The starting design was an 86-residue minibinder set against the acyl-coenzyme A thioesterase THEM4.

Target sequence: MTRHEEHLTPFAHAASNRCFGCGPANPTGLHLEFFLAPDGSVVSLPVVADTFEGHPGYLHGGIIATLLDEAMSKAVRTTGRRSMTRKMEIEYLRPVPSGAPLRIEGRILRAEERKVWVEARILNAEDKLLAHAKGLFIEVPTESRKHGRPEDRPAAGNAT

Starting binder: QKVKVKIRDTKGKGKTYVTVLIRPGGRVFVKRFRFKKRVSRKKIKRAILRFVKKNPRRIFKLPPNSPKAKKLLAELKAEIEKVFNQ

This is the structural model for those sequences.
């Protein structure tokens, strides 16, 4: 199956999630939708509005960083781990247009104890690489429930 | 919403890219179209409808003439019409 046609598994996002990147409850956020691909990577296929521009016609560099960070975080989440970004290195290779279809990919490179190394990419509709990041995420310990919020996870899909 | 359609022209290139997300239950089917020139919304709608009619097995993972596939196809066509008539 080519990248032109895919069967993806959506992530369920908690209705109370206020994350700027993916949270349904953040009224001014990006509301990114993520999917689990069959190869274990995560994918988002957004069109990001011009209200998130830096230079006219192009996304702000901080918004690009948010897109990459969200993809890497979701990739870690596929292992059941909760984590926080320790560091991220970003390459801004080409301008990322507002209002155009994007493909954002995240995948785990390796994991070692509490450390998870991850990469993310932003591609345009011609599959040209626009931005790339590598990151180190640190698993956070399981803690007692706080504020009652459930965690994001890949949806199980329709069983029937 | 059972269908989302994202249409964009490339900056200065005269190409049109279309991403269609179809949610037939559980899993999402994604189809991307690449047109080497600018195309009207009417032509885009026709291409999507043609693809959906010809490929029910790929989209729904069901036999094409099964009652469930026929019902899903009818619903999907209606949703596509709604998207383009808004």
């Amino acid at each position: 199956m080519t990248r032109h046609e895919e069967h993806l598994t959506p992530f369920a996002h908690a209705a109370s999630n206020r994350c700027f990147g993916c949270g349904p409850a953040n009224p001014t956020g990006l509301h990114l939708e993520f999917f689990l691909a069959p190869d274990g990577s995560v994918v988002s296929l957004p069109v990001v509005a011009d209200t998130f521009e830096g230079h006219p016609g192009y996304l702000h560099g901080g918004i690009i960083a948010t897109l990459l960070d969200e993809a890497m975080s979701k990739a870690v989440r596929t292992t059941g781990r909760r984590s926080m970004t320790r560091k991220m290195e970003i390459e801004y290779l080409r301008p990322v247009p507002s209002g155009a279809p994007l493909r954002i990919e995240g995948r785990i490179l390796r994991a070692e104890e509490r450390k998870v190394w991850v990469e993310a990419r932003i591609l345009n509709a011609e599959d040209k690489l626009l931005a790339h990041a590598k990151g180190l995420f640190i698993e956070v310990p399981t803690e007692s429930r706080k504020h009652g919020r459930p965690e994001d996870r890949p949806a199980a899909g329709n069983a029937t | 919403q059972k269908v989302k359609v994202k249409i964009r022209d490339t900056k200065g290139k005269g190409k049109t890219y279309v991403t269609v997300l179809i949610r037939p239950g559980g899993r999402v089917f994604v189809k991307r179209f690449r047109f080497k020139k600018r195309v009207s919304r009417k032509k885009i709608k026709r291409a999507i409808l043609r693809f959906v009619k010809k490929n029910p097995r790929r989209i729904f993972k069901l036999p094409p003439n099964s009652p469930k596939a026929k019902k899903l196809l009818a619903e999907l066509k209606a949703e596509i019409e709604k998207v383009f008539n808004q």

The binder's third strand paired with the target's N-terminal segment, its Val28, Val30 and Arg32 making backbone hydrogen bonds to target Leu8, Glu6 and His4. Its first two strands reached target Phe35, Val47, Pro101 and Ala125, while its lysines and arginines formed salt bridges with target Glu5, Glu33, Glu126 and Asp127. All structures and binding changes here were computed, not measured. Each step made two replacements in the parent, the best binder up to that point.

## Step 1: G12F/R27F

Gly12, in the first strand, had no steady contact, and loop residue Arg27 only grazed target His7, Leu8 and Thr9. The predicted effect on binding was positive, and the variant became the parent. Phe12 lay against target Pro97 and Ala100, and Phe27 against target His7. Either ring may have helped by burying poorly covered surface.

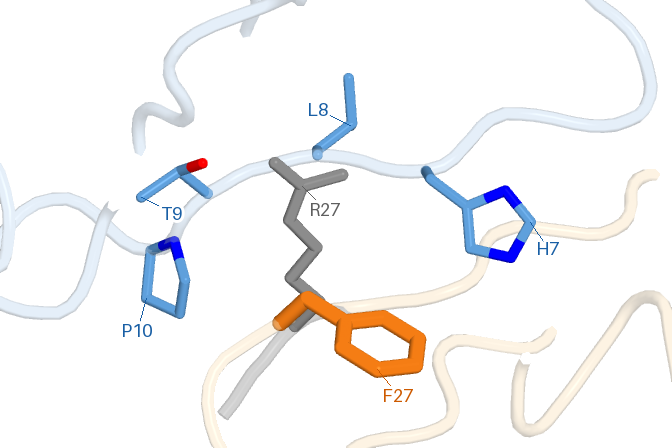
R27F beside target His7, Leu8, Thr9 and Pro10, with the old side chain gray, the new one orange and target residues blue. These views use one predicted model apiece and draw its polar contacts as dashes; the text goes by what most predictions agree on, which may be fewer bonds.

## Step 2: R23M/F29N

Arg23, in the second strand, touched target Pro10, and Phe29, in the third, covered target Glu5 and His7. In the model, the variant looked like a far worse binder than the parent and was dropped. It could not be placed reliably, leaving no new contacts to interpret.

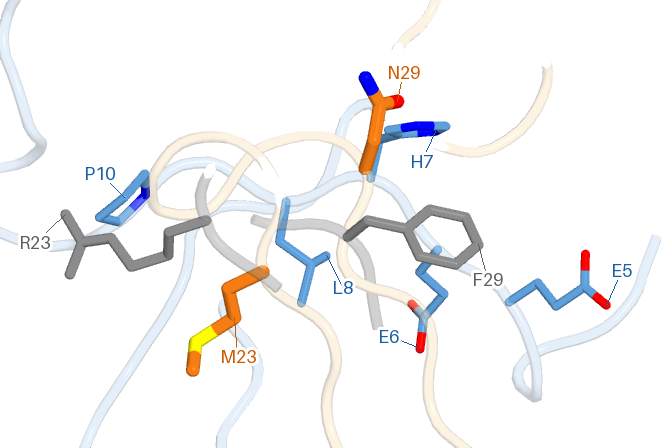
F29N and R23M laid onto the parent's pose, near target Glu5, Glu6, His7, Leu8 and Pro10.

## Step 3: K6T/K61E

Lys6, in the first strand, formed a salt bridge with target Glu33, and loop residue Lys61 touched target His7. Carrying K6T/K61E, the binder was expected to bind like the parent, which was retained. Thr6 lost the bridge while Glu61 still touched His7, suggesting that neither positive charge was essential.

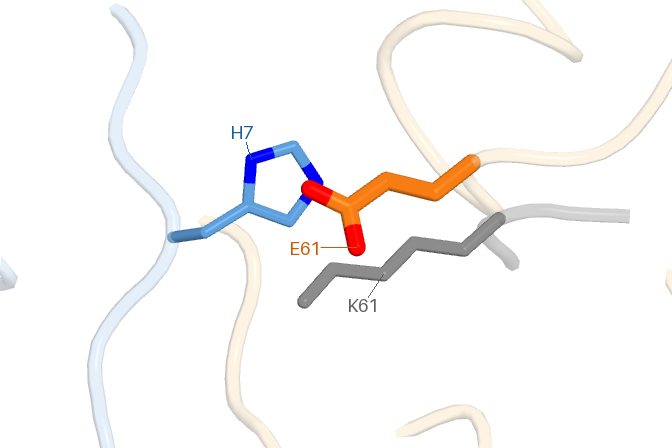
K61E beside target His7.

## Step 4: R23L/V28S

Both old residues touched target Pro10, and Val28 also met target Phe35. The modelled interaction was weakened, so the parent stayed. Leu23 had no lasting contact. Ser28 kept the strand pairing and added a hydrogen bond to the backbone of target Leu8, but left Pro10 and Phe35. Lost nonpolar contact probably outweighed that bond.

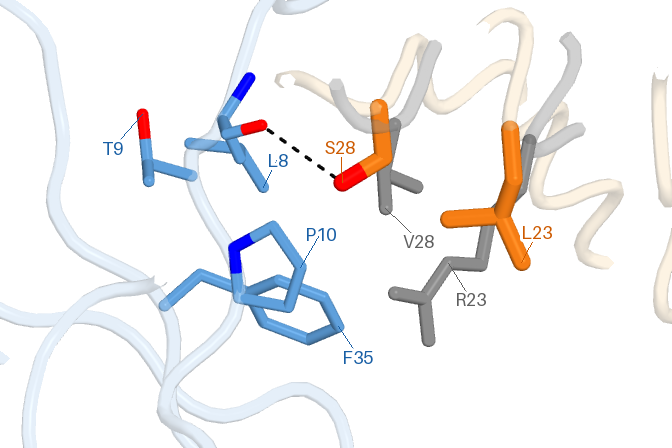
V28S and R23L near target Leu8, Thr9, Pro10 and Phe35.

## Step 5: L21E/R32F

Leu21, in the second strand, rested on target Phe35. Arg32 lay against target His4, close to the like charge of target Arg103. The computed consequence for complex formation was a gain, making this the parent. Phe32 kept the backbone bond to His4 and met target Ala125, whose backbone gained a hydrogen bond from binder Arg34. Better packing and relief of repulsion plausibly outweighed placing Glu21 near the target's negative Glu33.

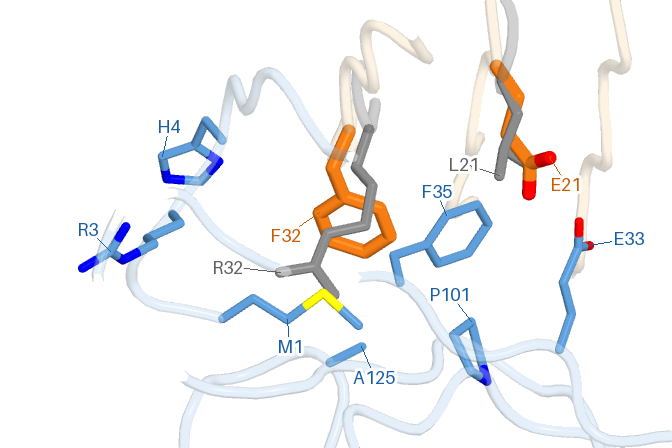
R32F and L21E among target His4, Glu33, Phe35, Pro101 and Ala125.

## Step 6: F12M/R34A

Phe12 covered target Pro97 and Ala100. Arg34, in the third strand, bonded to target Ala125 and formed salt bridges with Glu126 and Asp127. With F12M/R34A, the modelled binder appeared to bind less tightly and was set aside. Met12 reached only Ala100, and Ala34 made no steady contact. Either loss could explain the decline.

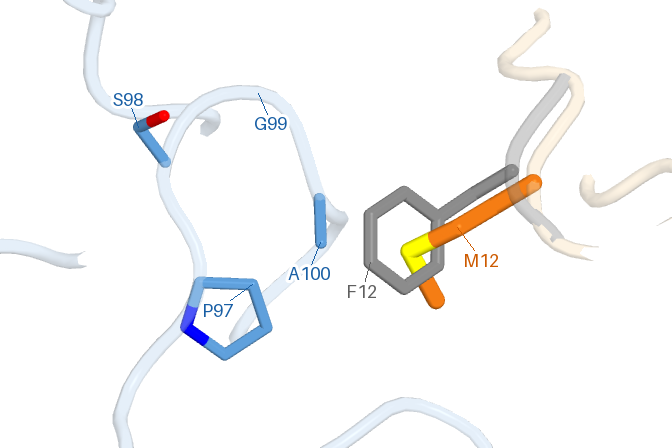
F12M beside target Pro97, Ser98, Gly99 and Ala100.

## Step 7: R8M/V28F

Arg8, in the first strand, touched target Val47 and hydrogen-bonded to the backbone of target Leu45. Val28 sat against target Pro10 and Phe35. The predicted effect was negative, and the parent was kept. Met8 merely brushed Leu45, while Phe28 traded Pro10 for target Leu8. The missing hydrogen bond or the ring's bulk may have been responsible, and two salt bridges elsewhere also disappeared.

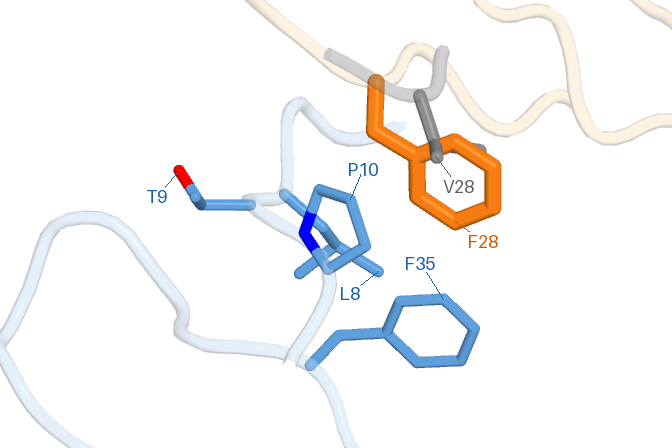
V28F near target Leu8, Thr9, Pro10 and Phe35.

## Step 8: K15G/F32K

Lys15, in the second strand, formed a salt bridge with target Glu126, and Phe32 contacted target His4 and Ala125. By prediction, the variant looked like a much poorer binder and was discarded. It sat in a different pose, with Gly15 out of steady contact and Lys32 engaging target Glu112 and Glu113. Restoring a positive charge at 32, or loosening a strand with glycine, may have undermined the original arrangement.

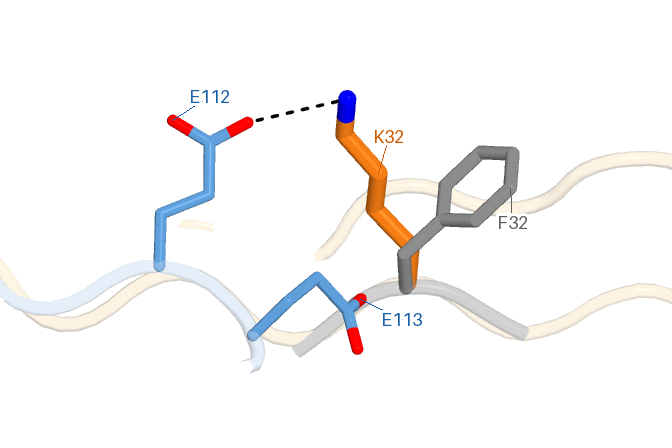
F32K near target Glu112 and Glu113, with the parent laid onto the new pose.

## Step 9: T19L/R58K

Thr19, in the second strand, had no stable contact. Arg58, in the second helix, made a salt bridge to target Glu5 and a backbone hydrogen bond to target His7. Carrying T19L/R58K, the binder was predicted to bind better and became the parent. Lys58 kept both interactions, and Leu19 reached target Leu45. That hydrophobic contact was a plausible cause, although neither replacement was tried alone.

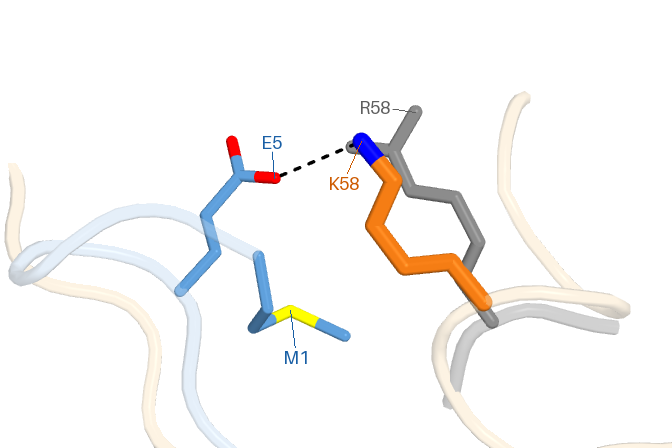
R58K beside target Met1 and Glu5.

## Step 10: F32Y/R34N

Phe32 now lay among target His4, Pro101 and Ala125, while Arg34 engaged target His4, Ala125 and Glu126. The computed interaction was weakened, and the parent remained. Tyr32 no longer touched Ala125, and Asn34 only skimmed it. Short, neutral asparagine could not supply the salt bridge, and tyrosine's hydroxyl may have suited the largely nonpolar patch poorly.

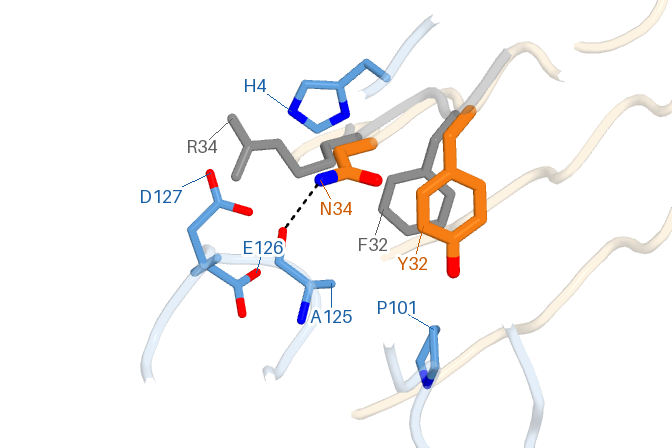
F32Y and R34N among target His4, Pro101, Ala125, Glu126 and Asp127.

## Step 11: K6Y/F51Q

Lys6 paired with target Glu33, and Phe51, in the first helix, leaned on target Glu5. The predicted consequence for complex formation was a loss, so neither replacement was kept. Tyr6 found no steady partner, and Gln51 hydrogen-bonded to Glu5. Since step 3 had tolerated losing the same salt bridge, removal of the Phe51 ring was the likelier cause, though not an isolated one.

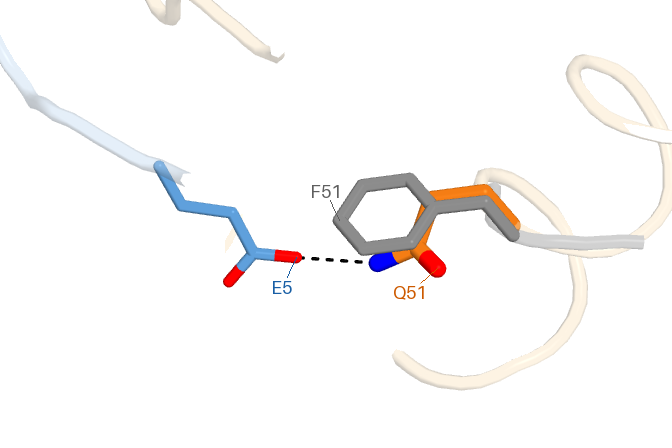
F51Q beside target Glu5.

## Step 12: V28E/F32N

Val28 touched target Pro10 and Phe35, and Phe32 touched target His4, Pro101 and Ala125. With V28E/F32N, the binder appeared to bind far less tightly in the model and was dropped. Both backbone bonds survived, but Asn32 left Pro101 and Ala125, and Glu28 pressed a charge against valine's nonpolar partners. Both were probably costly.

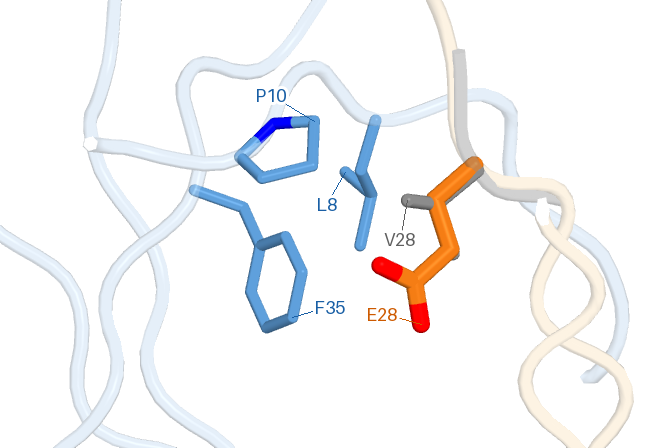
V28E near target Leu8, Pro10 and Phe35.

## Step 13: V30K/K61Q

Val30 paired with target Glu6 and rested on target Leu8, while Lys61 touched target His7. The predicted effect was strongly negative, leaving the parent in place. Gln61 kept its contact. Lys30 kept the pairing and met target Leu8, Phe35 and Leu45. Despite the extra contacts, burying a charge among hydrophobic residues probably carried a heavy desolvation cost.

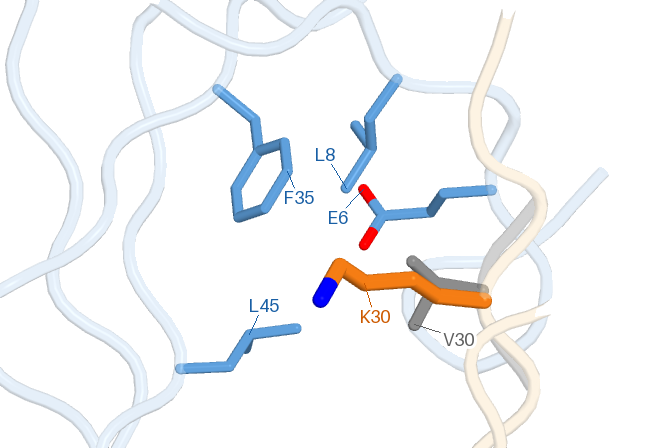
V30K among target Glu6, Leu8, Phe35 and Leu45.

## Step 14: V28A/R38I

Val28 contacted target Pro10 and Phe35, whereas loop residue Arg38 had no regular partner. In the calculation, the variant looked neither better nor worse than the parent and was not adopted. Ile38 remained unengaged, and Ala28 kept the strand pairing and Pro10. Binder Glu21 and Arg23 now touched Phe35 and Pro10 respectively, perhaps compensating for the smaller side chain.

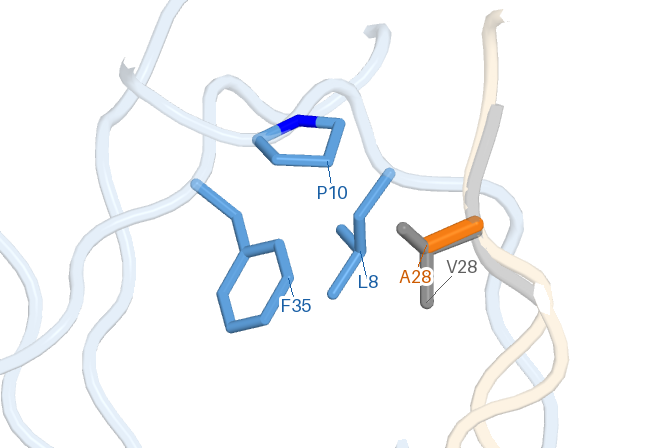
V28A near target Leu8, Pro10 and Phe35.

## Step 15: Y17S/F32N

Tyr17, in the second strand, shared target Pro101 and Ala125 with Phe32 and hydrogen-bonded to target Glu126. Carrying Y17S/F32N, the binder was expected to bind far worse and was discarded. Ser17 scarcely reached the target, and Asn32 exchanged its packing for a hydrogen bond to the Ala125 backbone. Binder Thr10 and Phe12 also lost contacts, suggesting that removing both rings loosened the whole patch.

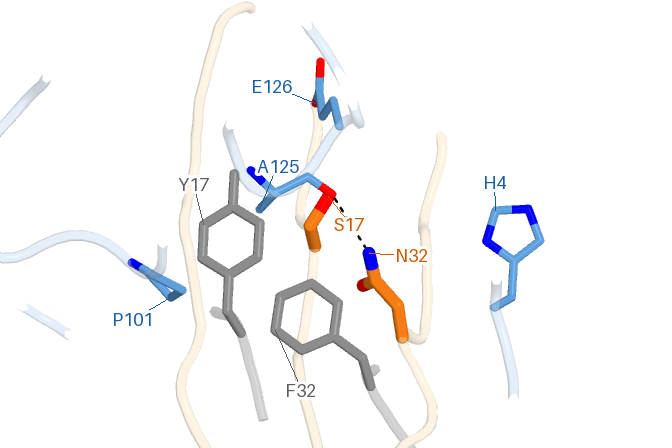
F32N and Y17S among target His4, Pro101, Ala125 and Glu126.

## Step 16: K6R/K61Q

Lys6 formed its salt bridge with target Glu33, and Lys61 lay against target His7. The modelled interaction was preserved, and the parent was retained. Arg6 and Gln61 kept those same contacts. This tolerance of K61Q pointed to V30K as the likely problem in step 13.

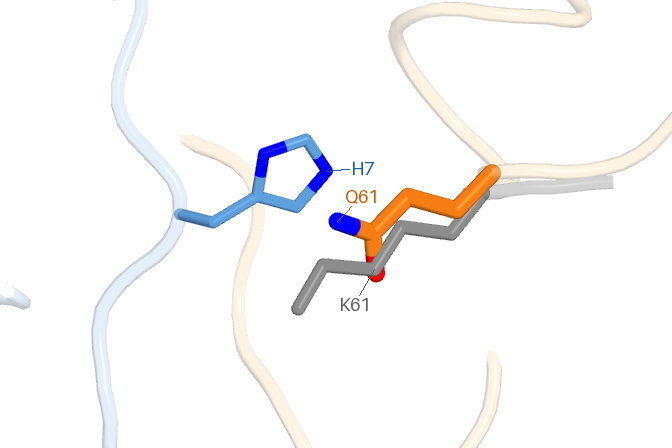
K61Q beside target His7.

## The resulting design

The best design came from step 9 and carried G12F/T19L/L21E/R27F/R32F/R58K. It was predicted to bind far better than the start, with a confidently modelled interface.

Final binder: QKVKVKIRDTKFKGKTYVLVEIRPGGFVFVKFFRFKKRVSRKKIKRAILRFVKKNPRKIFKLPPNSPKAKKLLAELKAEIEKVFNQ

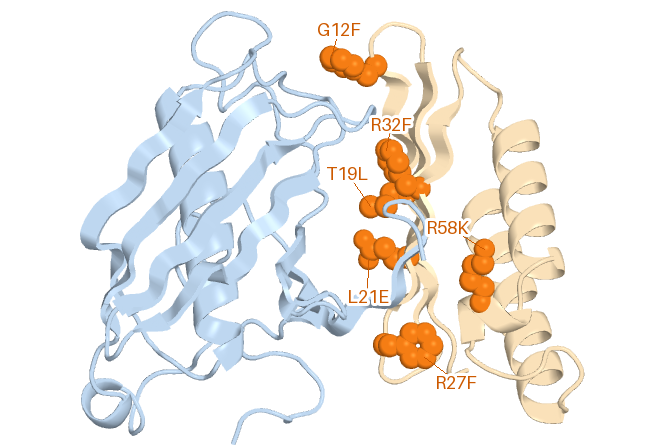
The whole final complex, with the target pale blue, the binder pale orange and side chains that differ from the start as orange spheres.

The predictions favored a binder that paired its backbone at positions 28, 30 and 32 with the target's N-terminal segment and covered the neighboring nonpolar surface. Because replacements came in pairs, individual preferences remained inferences. Aromatic rings suited binder positions 17 and 32 over target Pro101 and Ala125, position 12 over target Pro97 and Ala100, and positions 27, 29 and 51 along target Glu5 to His7. Position 28 suited a small nonpolar residue, 30 a valine, and 19 a leucine reaching target Leu45. The favored designs also kept Arg8 bonded to the target backbone, Arg34 by target Glu126 and a positive residue at 58 by target Glu5, while positions 6 and 61 were more forgiving.

The predictions disfavored charge at binder positions 28 and 30, charged or small polar residues at 32, shortening Arg34, and giving up nonpolar packing for an extra hydrogen bond.